Fitting antibody loops to an anti-sigma B factor antagonist

The surface this binder covered was mostly helical, with alanines and leucines lying among arginines, a histidine and a tyrosine. It belongs to the anti-sigma B factor antagonist of Catenuloplanes, and the binder was an antibody Fv. All structures and binding outcomes here were computed, not measured.

Target: MPTTRILTRDGPACLEAVGEFDRDNHHEIAAAVRHAISRGHPHITLDLRGVTYLDASAVRTLMACRYLALAHGGGLRVLHANGVVAFVLDATGAGAALSWNG

Starting binder: VH: QVQLVQSGAEVKKPGSSVKVSCKASGGTLSFYLVGWVRQAPGQGLEWVGSVIPALGQTNYARKFQGRVTITADKSSNIAYMELTSLRFEDTAVYYCARVNPFKGLYEDDDDDDSIDVWGQGTTVTVSS VL: QSALTQPPSASGSPGQSVTISCTGTYNDVAMLDFVSWYQQHAGKVPKLMIFEASKRPSGVPDRFSGSKSGNTASLTVSGLQAEDEADYYCSSLDFLKPRLVFGGGTKLTVL

Predicted complex (target, then binder):
Amino acid sequence: MPTTRILTRDGPACLEAVGEFDRDNHHEIAAAVRHAISRGHPHITLDLRGVTYLDASAVRTLMACRYLALAHGGGLRVLHANGVVAFVLDATGAGAALSWNG
Amino acid sequence: QVQLVQSGAEVKKPGSSVKVSCKASGGTLSFYLVGWVRQAPGQGLEWVGSVIPALGQTNYARKFQGRVTITADKSSNIAYMELTSLRFEDTAVYYCARVNPFKGLYEDDDDDDSIDVWGQGTTVTVSS
Amino acid sequence: QSALTQPPSASGSPGQSVTISCTGTYNDVAMLDFVSWYQQHAGKVPKLMIFEASKRPSGVPDRFSGSKSGNTASLTVSGLQAEDEADYYCSSLDFLKPRLVFGGGTKLTVL
Repeated sequence: MPTTRILTRDGPACLEAVGEFDRDNHHEIAAAVRHAISRGHPHITLDLRGVTYLDASAVRTLMACRYLALAHGGGLRVLHANGVVAFVLDATGAGAALSWNG
Repeated sequence: QVQLVQSGAEVKKPGSSVKVSCKASGGTLSFYLVGWVRQAPGQGLEWVGSVIPALGQTNYARKFQGRVTITADKSSNIAYMELTSLRFEDTAVYYCARVNPFKGLYEDDDDDDSIDVWGQGTTVTVSS
Repeated sequence: QSALTQPPSASGSPGQSVTISCTGTYNDVAMLDFVSWYQQHAGKVPKLMIFEASKRPSGVPDRFSGSKSGNTASLTVSGLQAEDEADYYCSSLDFLKPRLVFGGGTKLTVL
């Protein structure tokens, strides 16, 4: 099974996701976002540089996390998606909503 | 436990407007999607539009764009749907529903919070 | 009409099992994890029978079960009883819009 992790970089709401994210582990993204919001940091940047795969469940999780951050007065911005990940975000239409600039 | 209570039945003339209310008790609407769904006699369920009160974000079905306004009063925990320029085909039961847009995000989610809650429905009859 | 497709009708005799399908597109796979099934008798408000594809609310008999495989969610009614005669709707949330999505409904007849 691929190793996945969420790391805090350059601030409490600057997150980096690493690995493959799918139906089995997308909750790790949501947990990290919830944690940042609970500490009073609802303006979240999620760096996808290290992400090699997203399925539809993971994309749904990103969109739901965006709405959660917005509901708490913040937002979610996605950075550095590339390859297949960038393709999936564009094909689903989620890229525009996530303010993604590859 | 959350309950949604809607305003009473209305009889309206073509060309007029109707405003249906949906009040929540036992829970908040603020961080939920409040959807409006209608059912014409003998027909299926049809989405009209929605609001997320905390965001003020609305989304309307294209069929209703320009005739529907969905609002929410966060302080009173009430959502509203107003439909203008009423036509005979707008005769329907109009339901509000509270949907958790964050359901399934966490492994430890409360199942009760993931259950959609519906109002009792408001019959709107358009007749001359 | 809708992104979720249901057969318009289904039927069975008392004691039998009936399965009603709800089919999305490949883009809808994540939506099918959150499919709800509603039972609606004539003149009544829809009643939630299944949520999150397979979970049963308290008070719903265990002869109602839900499942999901690929782009299809299914509601199975076993031990069919006369009171099960109703319209059944699948529903989910499209997170991109966001909005509620409904199947066209299935009229279940108990023979």

H: and L: mark the binder's heavy and light chains, each numbered sequentially, and unprefixed residues belong to the target. Each mutant was made from the best design so far, called the parent.

1. The first mutant combined H:Pro101 to Glu, L:Ala30 to Asp, L:Phe95 to Val and L:Leu96 to Asn. The proline grazed Arg60 and Ala64, the alanine touched Ala56, the phenylalanine lay against Arg60, and the leucine met Met63 and Ala94. Under these swaps, predicted affinity fell sharply, and no reliable pose emerged. Losing nonpolar surface may have hurt, though no swap could be singled out.

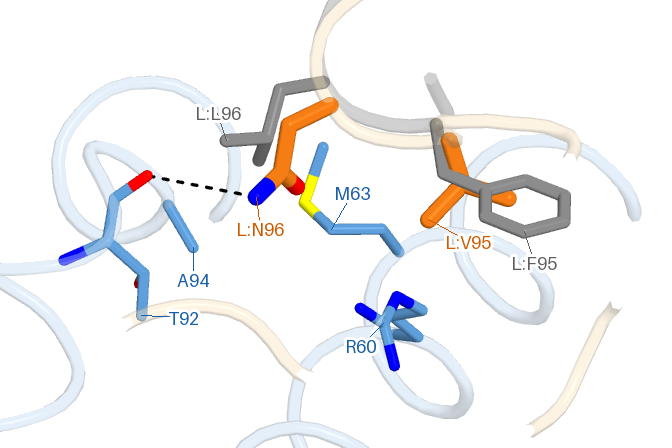
L:Leu96 to Asn and L:Phe95 to Val near Arg60, Met63 and Ala94, with old side chains gray, new ones orange and target residues blue. The close-ups each come from a single predicted structure, whose polar contacts are dashed; some don't hold up in repeat predictions, and the text doesn't count them.

2. H:Leu105 to Trp changed a CDR-H3 residue nestled against Ala30, Thr61 and Ala64. The mutant was predicted to be strongly affinity-lowering and could not be placed with confidence. The indole was probably too bulky for this spot between helices.

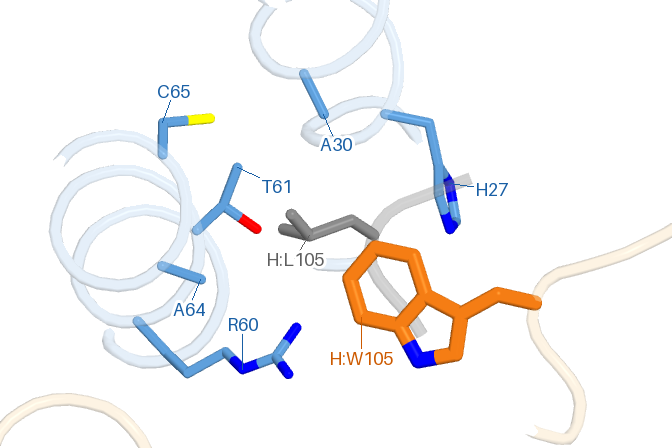
H:Leu105 to Trp, overlaid on the parent's pose near Ala30, Thr61 and Ala64.

3. H:Lys103 to Pro altered a residue whose backbone hydrogen-bonded to Arg60. In the model, this binder badly underperformed the parent, and its pose was uncertain. Proline restricts the backbone and may have bent CDR-H3 out of shape.

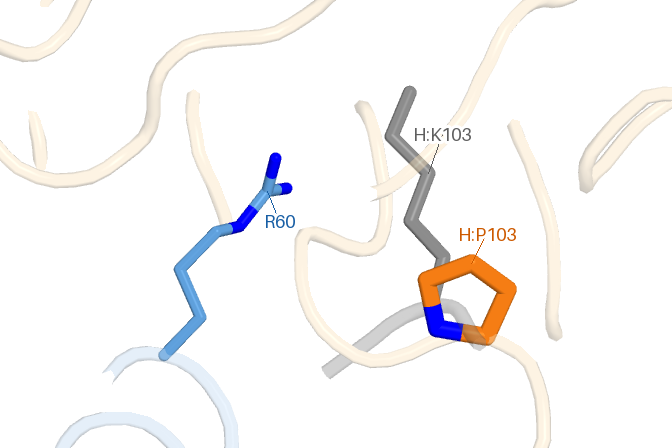
H:Lys103 to Pro beside Arg60.

4. H:Lys103 to Tyr came with H:Glu107 to Lys, changing both the backbone partner of Arg60 and a glutamate resting on His27. Predicted target engagement was greatly reduced, with no dependable pose. Reversing a charge near an arginine-bearing surface could have been costly, but so could the tyrosine.

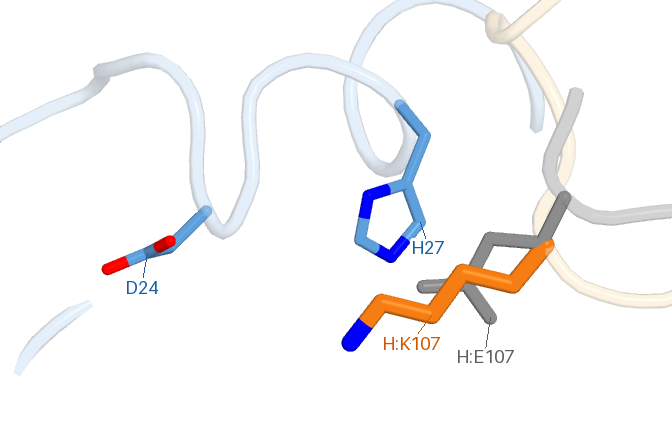
H:Glu107 to Lys near Asp24 and His27.

5. Next came H:Leu55 to Phe, H:Phe102 to Leu, H:Leu105 to Lys and L:Pro98 to Phe. In order, the old residues touched Leu70 and Ala71; Tyr67 and Leu68; Ala30, Thr61 and Ala64; and Tyr67. Computed affinity dropped steeply, and the complex was poorly defined. Putting lysine in a largely nonpolar site was one plausible cause among several.

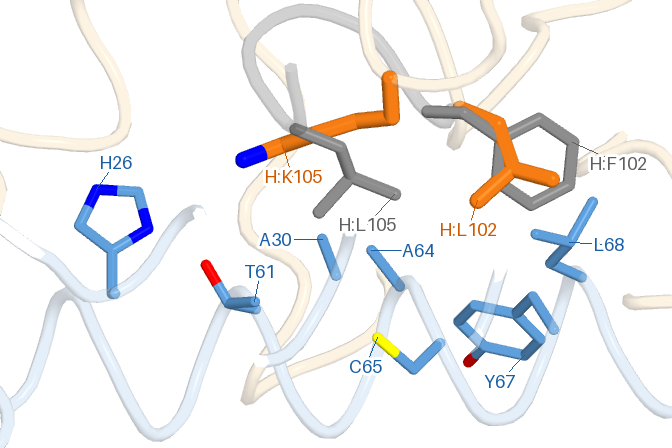
H:Leu105 to Lys and H:Phe102 to Leu near Ala30, Ala64, Tyr67 and Leu68.

6. This mutant carried H:Phe102 to Met, H:Glu107 to Gln, L:Ala30 to Arg and L:Phe34 to Glu. The originals contacted, respectively, Tyr67 and Leu68, His27, Ala56, and Arg60. The set was predicted to lower affinity severely and gave no trustworthy pose. Removing aromatic rings from both chains may have cost too much packing.

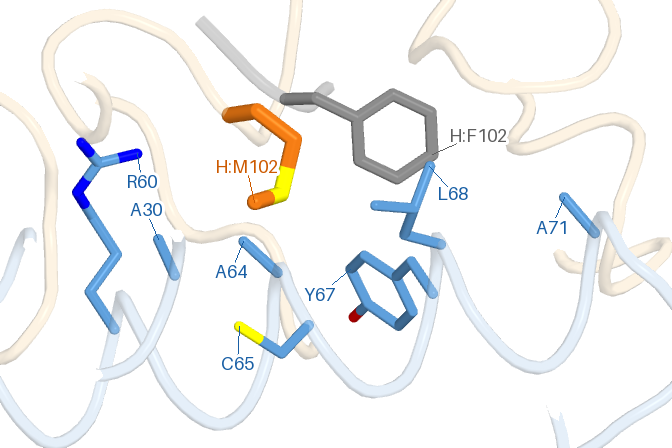
H:Phe102 to Met near Tyr67, Leu68 and Ala71.

7. L:Phe34 to Asp and L:Phe95 to Glu replaced rings that both leaned on Arg60. The modelled binder underperformed the parent and lacked a convincing pose. Acids might seem natural partners for arginine, but its flat guanidinium and aliphatic stem also pack well against rings, which the acids apparently could not replace.

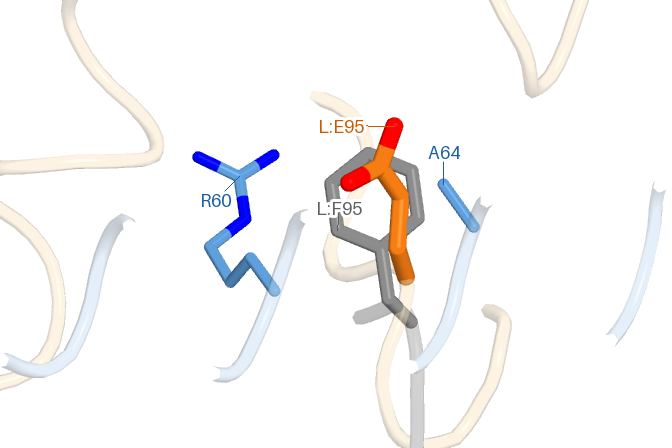
L:Phe95 to Glu near Arg60 and Ala64.

8. H:Leu105 to Arg returned to the leucine beside Ala30, Thr61 and Ala64. Computed engagement fell far below the parent's, and the binder's placement was unclear. Together with the tryptophan and lysine mutants, this suggested a site suited to a moderately sized, uncharged side chain.

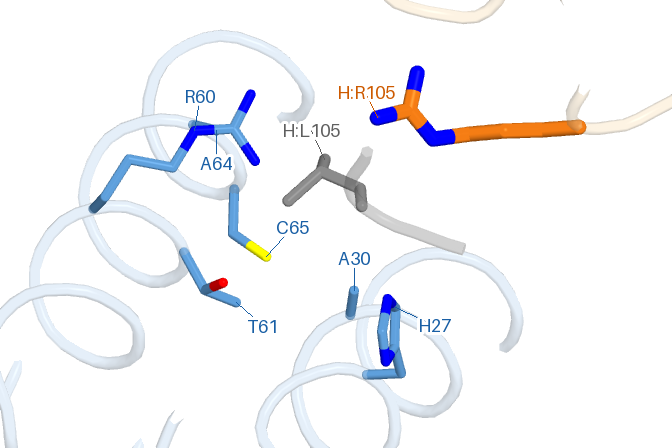
H:Leu105 to Arg, overlaid on the parent's pose near Ala30, Thr61 and Ala64.

9. H:Phe102 to Pro was paired with H:Tyr106 to Ser. The phenylalanine had covered Tyr67 and Leu68, and the tyrosine Ala30 and Arg34. Under these swaps, expected affinity plunged, and no pose was credible. Stripping large rings from both sides of H:Leu105 probably left CDR-H3 with too little grip.

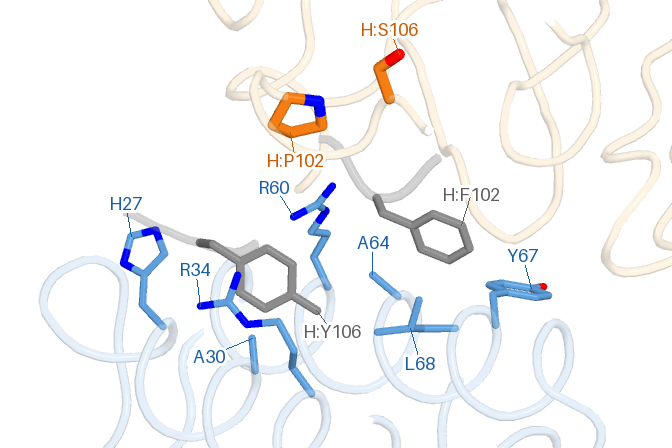
H:Phe102 to Pro and H:Tyr106 to Ser, overlaid on the parent's pose near Ala30, Arg34, Tyr67 and Leu68.

10. H:Leu55 to Ile reshaped a CDR-H2 side chain lying on Leu70 and Ala71. The mutant was predicted to be affinity-enhancing and became the parent. Isoleucine kept those contacts and reached Tyr67, while neighboring H:Ala54 settled against Ala71. Branching closer to the backbone seemingly fitted this helix face better.

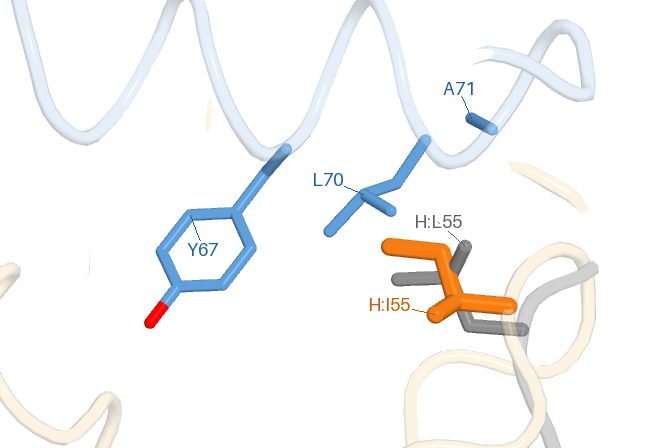
H:Leu55 to Ile beside Tyr67, Leu70 and Ala71.

11. L:Val29 to Gly removed a CDR-L1 side chain that had no lasting contact with the target. In the prediction, the binder performed like the parent, and the swap was not kept. Glycine made no steady contact either, and a new backbone hydrogen bond between L:Phe95 and Tyr67 brought no evident benefit.

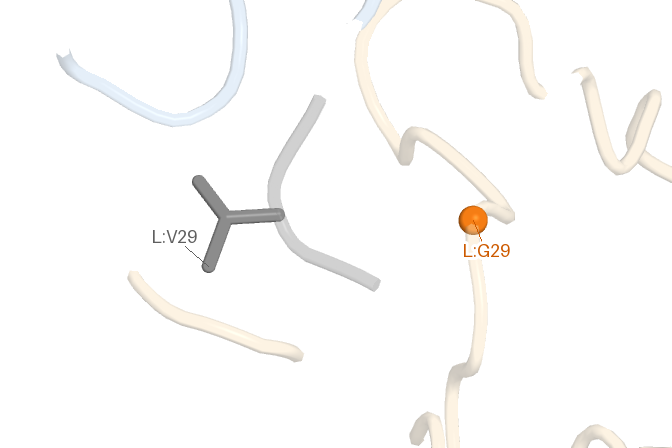
L:Val29 to Gly, with the old binder overlaid on the new pose and no target residue close enough to draw.

12. H:Gly104 to Ile came with L:Pro98 to Leu. The glycine backbone had hydrogen-bonded to His27, and the proline touched Tyr67. Predicted engagement improved, and both swaps were carried forward. The isoleucine packed against Arg60 and Ala64, and the new leucine stayed on Tyr67. H:Leu105 gained Cys65, Leu68 and a backbone hydrogen bond to Arg34. The added packing may have outweighed losing the bonds to His27 and from H:Lys103 to Arg60, along with H:Tyr106's contact with Ala30. Neither swap was tested alone.

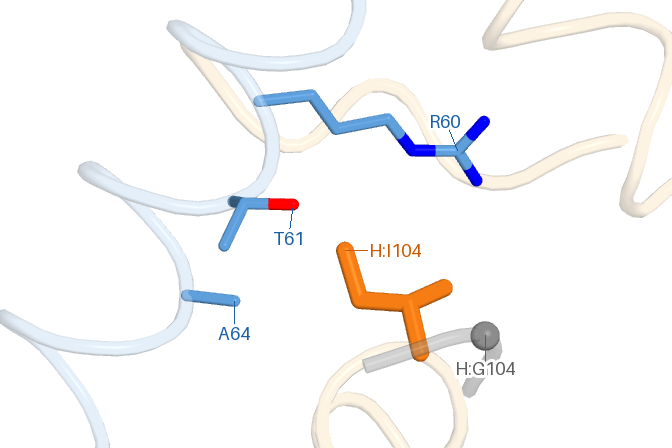
H:Gly104 to Ile near Arg60, Thr61 and Ala64.

13. H:Phe31 to Pro was combined with L:Val29 to Ile. In this parent, the CDR-H1 phenylalanine rested on Ala71 and His72, while the valine just brushed Arg23. Computed affinity moved sharply downward. Proline held no steady contact, and the new isoleucine still only brushed Arg23. H:Ile55 also lost Tyr67, and L:Leu96 lost Gly93. The proline was the likelier culprit, since it gave up real packing.

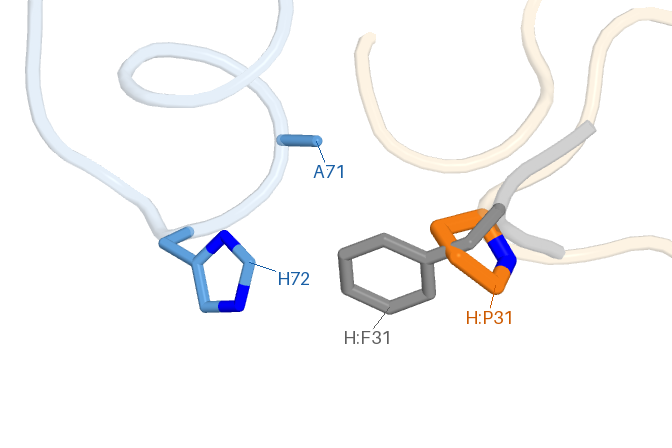
H:Phe31 to Pro near Ala71 and His72.

14. H:Phe31 to Met changed the same ring on Ala71 and His72, this time alone. The mutant was predicted to be affinity-preserving, and the parent stayed. Methionine held Ala71 but not His72, and L:Leu96 lost Gly93. Nonpolar cover on Ala71 seemed to matter more than aromaticity.

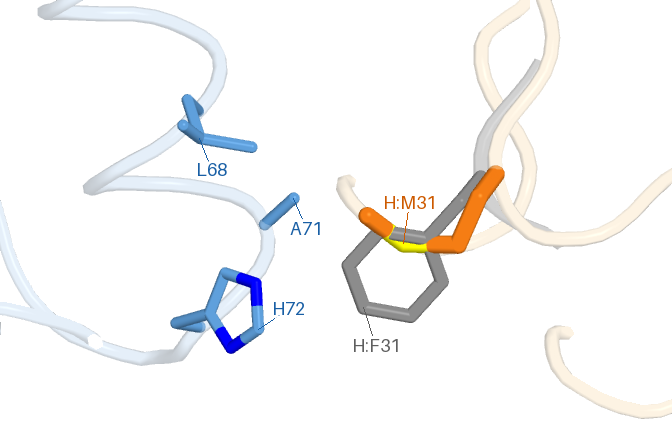
H:Phe31 to Met near Leu68, Ala71 and His72.

15. H:Ala54 to Val and L:Phe95 to Trp enlarged one residue touching Ala71 and another touching Arg60 and Ala64. The modelled binder roughly matched the parent, so neither swap was retained. Both side chains kept their partners, while L:Leu96 lost Gly93 and a backbone hydrogen bond to Tyr67. The extra bulk apparently fitted but found nothing new.

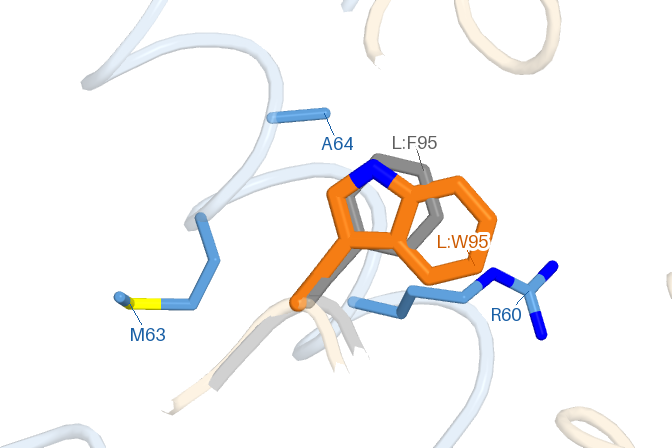
L:Phe95 to Trp near Arg60, Met63 and Ala64.

16. This mutant joined H:Val99 to Thr, L:Val29 to Gly, L:Ala30 to Gly and L:Lys97 to Phe. H:Val99 and L:Lys97 had no steady contacts, and L:Val29 grazed Arg23. L:Ala30 touched Ala56 and Ser57, and its backbone hydrogen-bonded to Arg60. Predicted engagement rose, and all the swaps were kept. The phenylalanine reached Gly93, L:Leu96 gained Val59 and Arg60, and H:Gln57 met Tyr67. L:Gly30 only skimmed Arg60, while H:Thr99 and L:Gly29 made no lasting contact. L:Phe34 left Arg60, and both H:Ile104 and L:Phe95 left Ala64. Shifting the light chain's grip from CDR-L1 to CDR-L3 may have helped, though credit could not be divided.

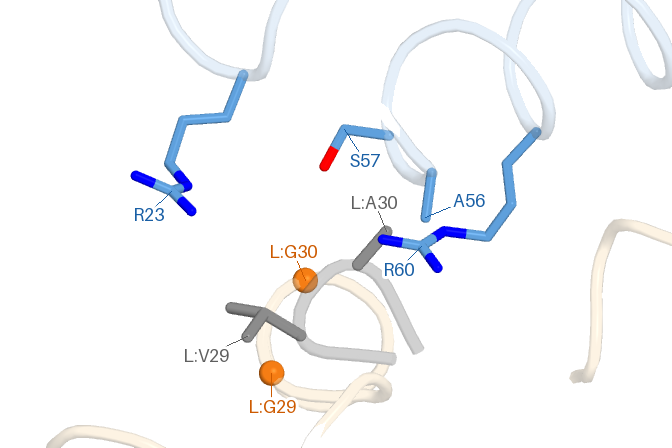
L:Ala30 to Gly and L:Val29 to Gly near Arg23, Ala56, Ser57 and Arg60.

That last mutant was the best overall, with a confidently modelled interface and predicted binding far better than the start's. It carried H:Ile55, H:Thr99, H:Ile104, L:Gly29, L:Gly30, L:Phe97 and L:Leu98.

Final binder: VH: QVQLVQSGAEVKKPGSSVKVSCKASGGTLSFYLVGWVRQAPGQGLEWVGSVIPAIGQTNYARKFQGRVTITADKSSNIAYMELTSLRFEDTAVYYCARTNPFKILYEDDDDDDSIDVWGQGTTVTVSS VL: QSALTQPPSASGSPGQSVTISCTGTYNDGGMLDFVSWYQQHAGKVPKLMIFEASKRPSGVPDRFSGSKSGNTASLTVSGLQAEDEADYYCSSLDFLFLRLVFGGGTKLTVL

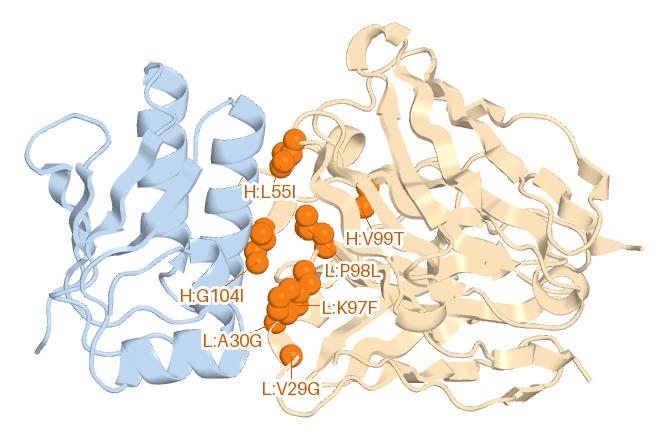
The final complex, with the target pale blue, the binder pale orange and side chains that differ from the start as orange spheres.

For this target, the predictions favor broad nonpolar packing. At the center, they favor leucine at H:105 against Ala30, Thr61, Ala64, Cys65 and Leu68, flanked by rings at H:102 on Tyr67 and Leu68 and at H:106 on Arg34. Around Tyr67, Leu70 and Ala71, they favor isoleucine at H:55 and phenylalanine or methionine at H:31, with leucine at L:98 accompanying one gain. Arg60 was best served by hydrophobic neighbors at H:104, L:95 and L:96, and the final design added a ring at L:97 over Gly93 and a hydrogen bond from H:Glu107 to His27. The predictions argue against tryptophan or arginine at H:105, proline at H:103 and probably at H:31, and trading both light-chain rings beside Arg60 for acids.